Scientist: The target is a DUF503 domain-containing protein from a Syntrophomonadaceae bacterium.

Target sequence: MFVAYGKAEIYLPYSQSLKDKRMLVKGVIDRLRKRFSISVAEIDCHELRQRSIIGFSLVSHQNRDLENFLHVIEETLYFYSDQMEITSFHYEINDVFTP

Starting binder: NNEEDILQALAELVADVVFELFQLRKEGQEEIVREMRQVMKRGLARFLENAEGLSREEIRRRKEELKQEFREEIEELKAQ

Colleague: All structures and binding effects here are computed, and none has been measured.

Scientist: The first design changes binder leucine 10 to methionine and phenylalanine 19 to glycine. In helix 1, Leu10 touches target Met1 and Val59, and Phe19 touches target Ile43, Gly55 and Phe56. What happens?

Colleague: Binding is predicted to weaken sharply, with no reliable placement of the binder. Glycine removes a large hydrophobic group and tends to destabilize helices, but either change could be responsible.

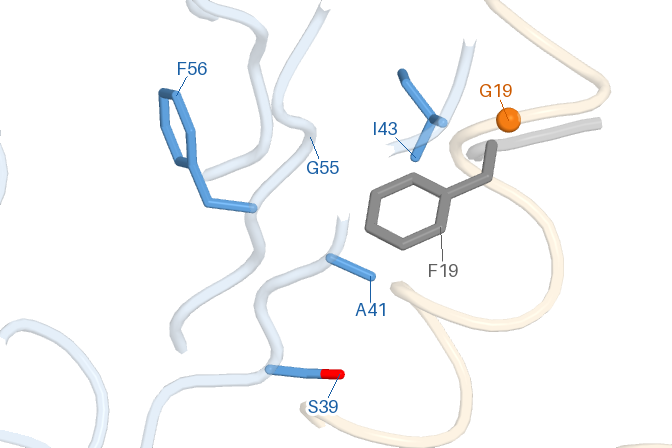
Phenylalanine 19 to glycine near target Ile43, Gly55 and Phe56, with the old side chain gray, the new orange and target residues blue. In every panel, a dashed line is a polar contact in that particular model; the text goes by what most predictions agree on, which may be fewer bonds.

Scientist: What about phenylalanine 22 to aspartate? That ring lies against target Gly6, Lys7 and Ile43.

Colleague: This is predicted to weaken binding greatly, again leaving the binder's position uncertain. A short, charged side chain probably cannot replace a ring covering the target's strands.

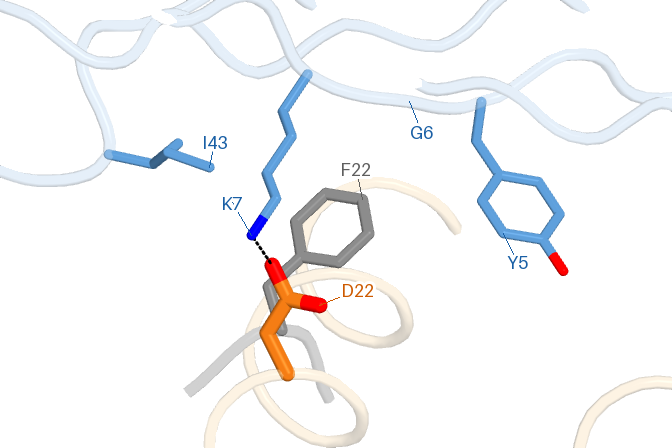
Phenylalanine 22 to aspartate, with target Gly6, Lys7 and Ile43.

Scientist: And alanine 15 to leucine? The alanine only grazes target Ser39 and Ser57.

Colleague: That is predicted to strengthen binding, making this the best design so far. Leu15 reaches target Ser39, Val40, Gly55 and Phe56, apparently filling space that alanine leaves empty. Binder Phe19 trades Gly55 and Phe56 for target Asp44, while binder Leu21 and Phe22 gain target Tyr5.

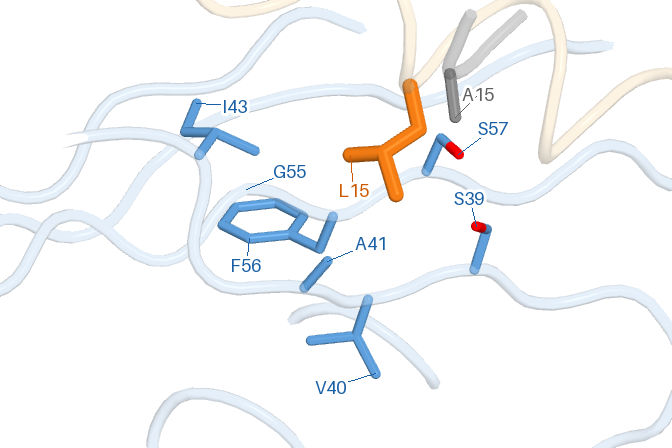
Alanine 15 to leucine, with target Ser39, Val40, Gly55 and Phe56.

Scientist: Keeping Leu15, what about arginine 37 to glutamine with glutamine 68 to alanine? Arg37, in helix 2, forms a salt bridge with target Glu92. Gln68, in helix 3, has no lasting target contact.

Colleague: Predicted binding weakens. Gln37 hydrogen-bonds to target Tyr5 instead, Ala68 stays off the target, and binder Phe22 loses target Tyr5 and His90. The cost could come from the missing bridge, an effect within the binder, or both.

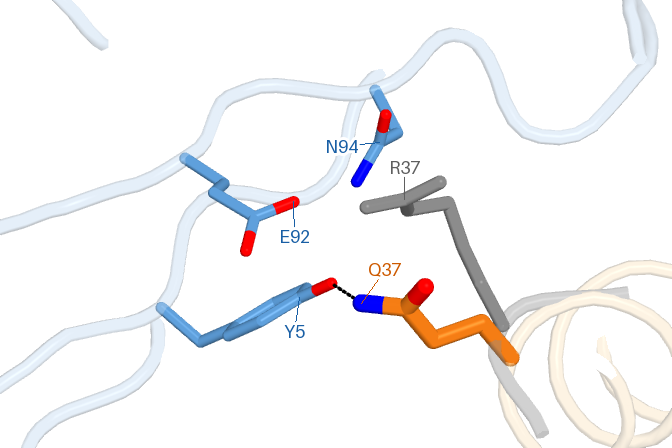
Arginine 37 to glutamine, with target Tyr5 and Glu92.

Scientist: Next come alanine 11 to threonine and phenylalanine 19 to arginine. Ala11 has a backbone hydrogen bond with target Ser57, and Phe19 now touches target Ile43 and Asp44.

Colleague: Together they are predicted to weaken binding. Thr11 adds contacts with target Ser37, Leu58 and Val59 and hydrogen bonds with Ser39. Arg19 keeps only Ile43, forming no salt bridge with Asp44, and binder Leu21 and Phe22 lose target Tyr5. The helix may sit less well, though neither change can be singled out.

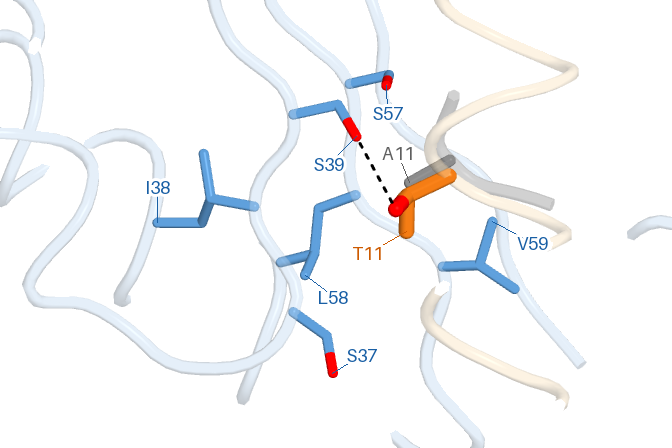
Alanine 11 to threonine, with target Ser39, Ser57, Leu58 and Val59.

Scientist: How does phenylalanine 19 to tryptophan fare, at that same spot by target Ile43 and Asp44?

Colleague: The model predicts much weaker binding and finds no convincing arrangement for the complex. The double ring may be too bulky. Given the glycine and arginine designs too, this site seems to suit phenylalanine's size and shape.

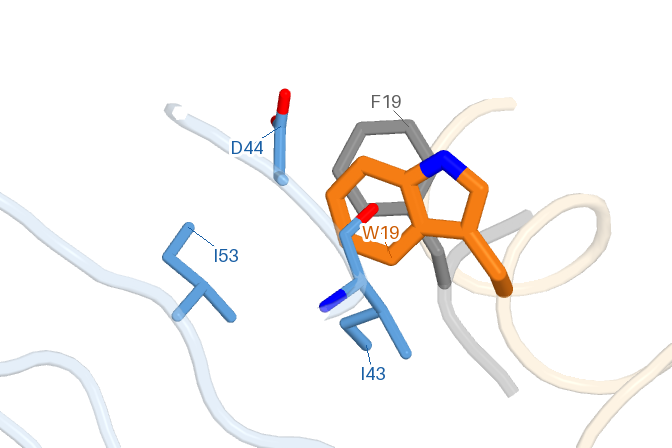
Phenylalanine 19 to tryptophan, with target Ile43, Asp44 and Ile53.

Scientist: And glutamate 4 to valine? Glu4 makes no persistent contact with the target.

Colleague: Predicted binding is essentially unchanged, so Glu4 stays. Valine finds no stable partner either, probably because this position lies outside the interface.

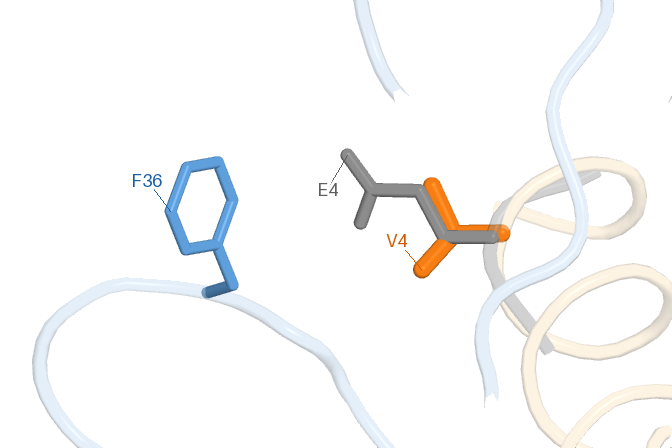
Glutamate 4 to valine, with target Phe36.

Scientist: What of glutamate 3 to glutamine? Glu3 hydrogen-bonds to target His61.

Colleague: It makes little difference to predicted binding and is not kept. Glutamine preserves the hydrogen bond, suggesting that the charge is dispensable.

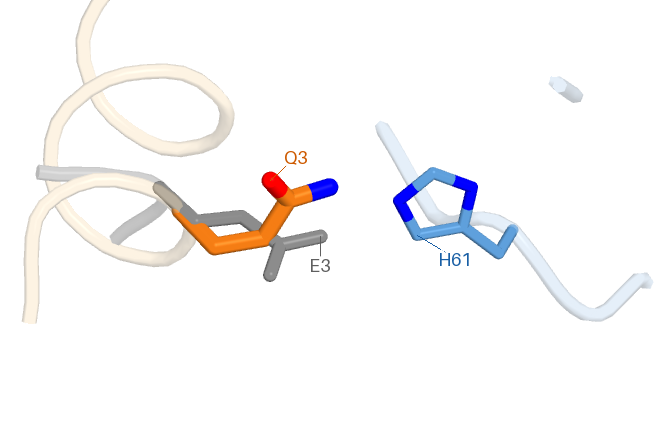
Glutamate 3 to glutamine, with target His61.

Scientist: Then glutamate 4 to aspartate, where the glutamate has no regular target partner?

Colleague: Binding is expected to stay about the same, and Glu4 remains. The shorter acid also stays clear of the target, consistent with a tolerant position.

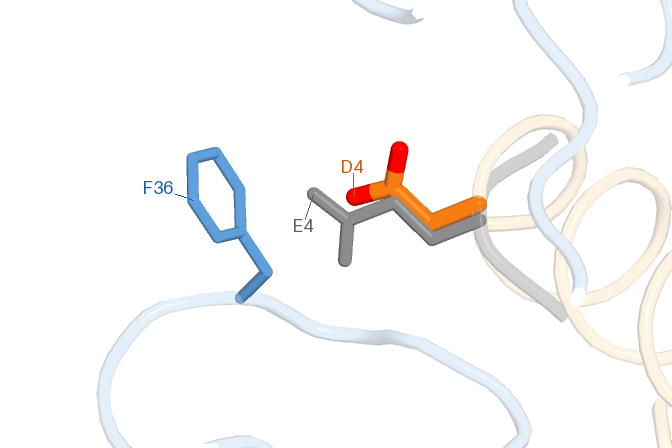
Glutamate 4 to aspartate, with target Phe36.

Scientist: In helix 2, Leu48 rests against target Met1 and Phe97. What does leucine 48 to tyrosine do?

Colleague: It is predicted to strengthen binding, and it joins Leu15 in the best design so far. Tyr48 keeps both contacts and reaches target His61, touching it and forming a hydrogen bond. The longer aromatic side chain likely covers these loop residues more fully. Binder Leu10 also replaces Leu7 against target Met1.

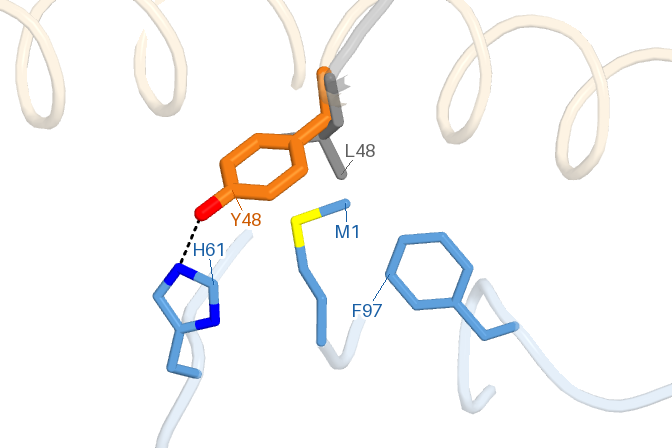
Leucine 48 to tyrosine, with target Met1, His61 and Phe97.

Scientist: What about leucine 7 to methionine? Leu7 now only brushes target Met1, Val59 and His61.

Colleague: Weaker binding is predicted. Met7 settles against target Met1, Val59 and Ser60, but binder Leu21 and Phe22 lose target Tyr5. A closer fit at one end of helix 1 may disturb the other.

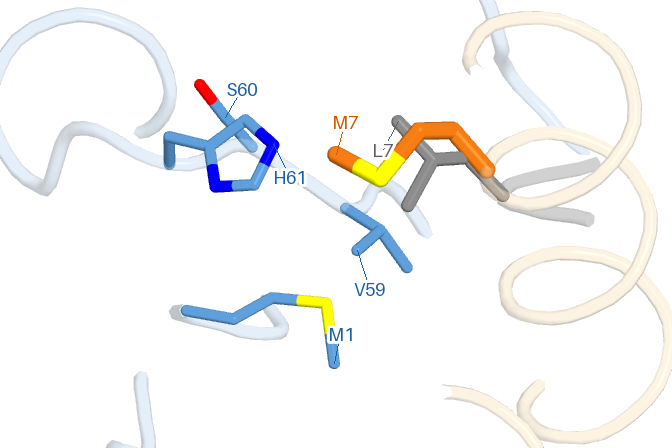
Leucine 7 to methionine, with target Met1, Val59 and Ser60.

Scientist: And arginine 37 to glutamine alone, replacing the residue that bridges to target Glu92?

Colleague: Predicted binding holds about steady, so Arg37 stays. Gln37 hydrogen-bonds to target Tyr5 and Glu92, which may compensate for the bridge. That casts suspicion on glutamine 68 to alanine in the earlier pair, although that design also lacks Tyr48.

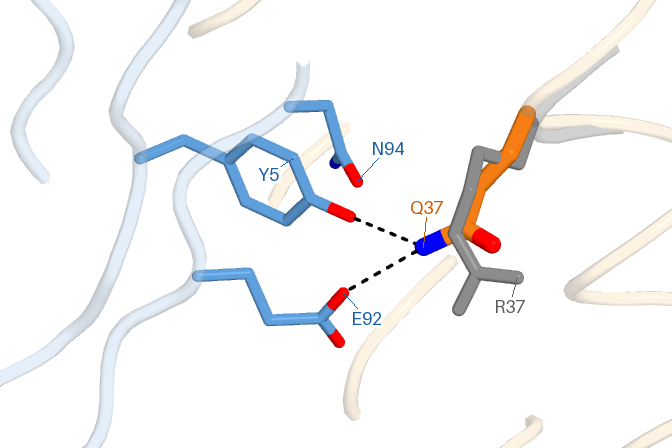
Arginine 37 to glutamine, with target Tyr5, Glu92 and Asn94.

Scientist: Next is tyrosine 48 to alanine. Tyr48 touches target Met1, His61 and Phe97, with a hydrogen bond to the histidine.

Colleague: The change is predicted to weaken binding substantially. Ala48 just skims Phe97, and binder Leu7 moving against target Met1 and Val59 does not make up for it. With alanine below leucine and leucine below tyrosine, this site appears to reward a large side chain.

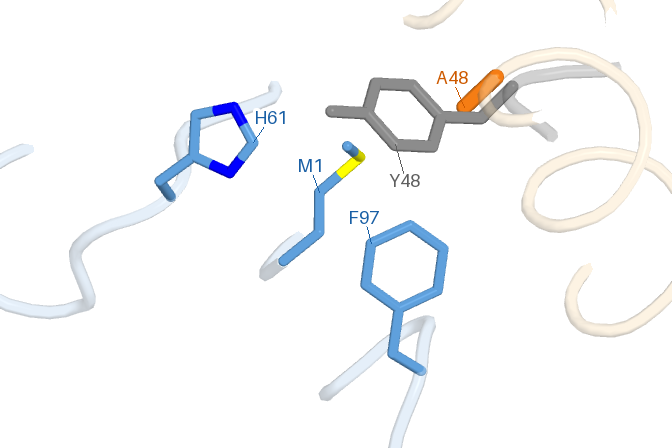
Tyrosine 48 to alanine, with target Met1, His61 and Phe97.

Scientist: What about lysine 41 to glutamate? Lys41 touches target Val96 and hydrogen-bonds to the backbone of Asp95 and Thr98.

Colleague: A large loss of binding is predicted. Glu41 keeps the Val96 contact but neither hydrogen bond. Lysine can donate to backbone carbonyl oxygens, whereas glutamate cannot, and its negative charge is probably unwelcome near Asp95.

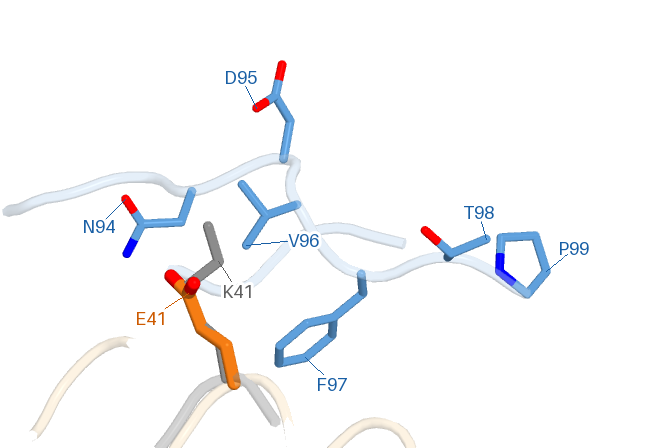
Lysine 41 to glutamate, with target Asp95, Val96 and Thr98.

Scientist: Now leucine 7 to phenylalanine with tyrosine 48 to leucine? Leu7 lightly touches target Met1, Val59 and His61, while Tyr48 spans Met1, His61 and Phe97.

Colleague: The pair is predicted to weaken binding. Phe7 makes fuller contact with all three neighbours, but Leu48 loses His61 and binder Leu10 loses Met1. A ring at position 7 apparently cannot substitute for the one at 48, though its own effect is not isolated.

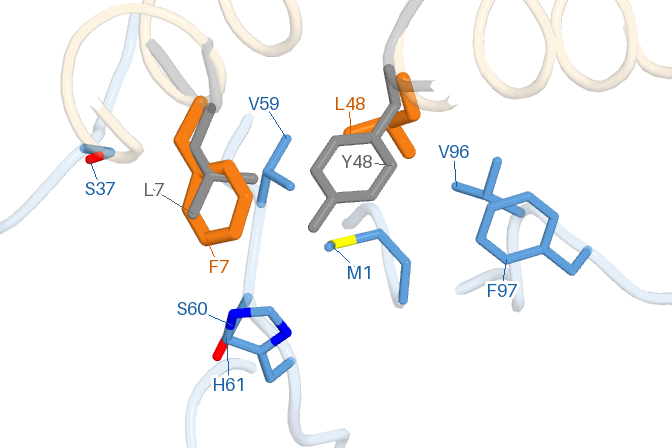
Leucine 7 to phenylalanine and tyrosine 48 to leucine, with target Met1, Val59, His61 and Phe97.

Scientist: And leucine 10 to methionine with valine 14 to threonine? Leu10 contacts target Met1 and Val59, and Val14 contacts target Val3, Tyr5 and Ser57.

Colleague: These are predicted to strengthen binding, and both are kept. Each retains its partners, binder Leu7 regains Met1, and binder Tyr48 loses its hydrogen bond to His61. The contacts do not explain the gain or show which change earns it. Met10 is tolerated here, which points toward Gly19 as the first design's problem.

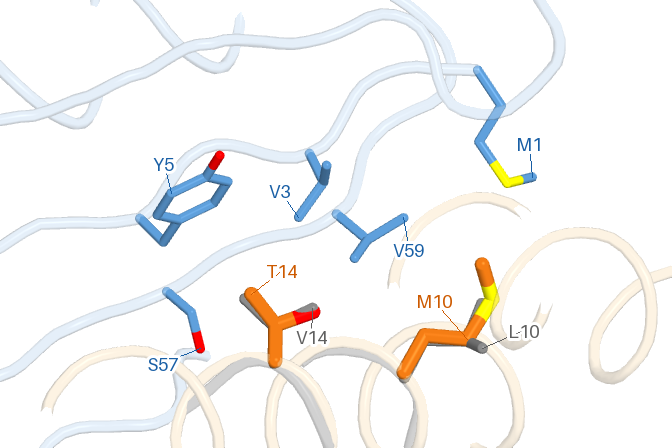
Leucine 10 to methionine and valine 14 to threonine, with target Met1, Val3, Tyr5, Ser57 and Val59.

Scientist: Which design is best overall?

Colleague: That last one, carrying Met10, Thr14, Leu15 and Tyr48. It is predicted to bind far more strongly than the starting binder, with a confidently modelled interface.

Final binder: NNEEDILQAMAELTLDVVFELFQLRKEGQEEIVREMRQVMKRGLARFYENAEGLSREEIRRRKEELKQEFREEIEELKAQ

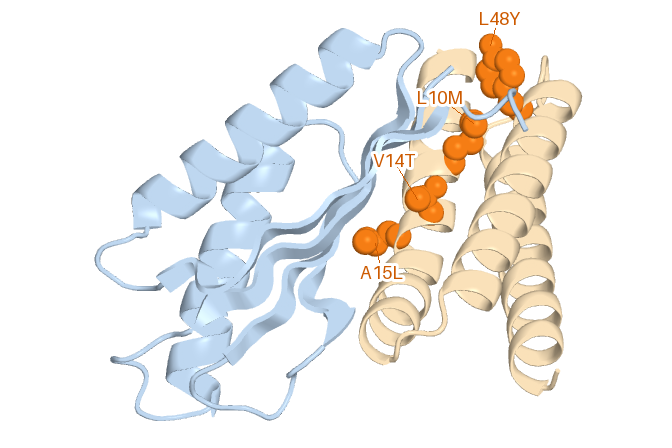
The final complex, with the target pale blue, the binder pale orange and side chains that differ from the start as orange spheres.

Scientist: So what does this target want from a binder?

Colleague: The predictions favor a largely hydrophobic helix 1 lying across the target's strands. That means leucine at binder position 15 against target Ser39, Val40, Gly55 and Phe56, phenylalanine at 19 against Ile43 and Asp44, and phenylalanine at 22 over Tyr5, Gly6 and Lys7. Met10 and Thr14 are favored as a pair.

On helix 2, they favor a hydrogen-bond donor such as lysine at 41 for the backbone of target Asp95 and Thr98. They also favor tyrosine at 48 among target Met1, His61 and Phe97, probably more for its coverage than its hydrogen bond. Binder position 37 accepts arginine or glutamine, 3 accepts glutamate or glutamine, and 4 is tolerant.

The predictions argue against acids at 22 or 41, alanine at 48, methionine at 7 and replacing Phe19. Extra local contacts are no guarantee of better predicted binding, especially when binder Leu21 and Phe22 lose their hold on target Tyr5.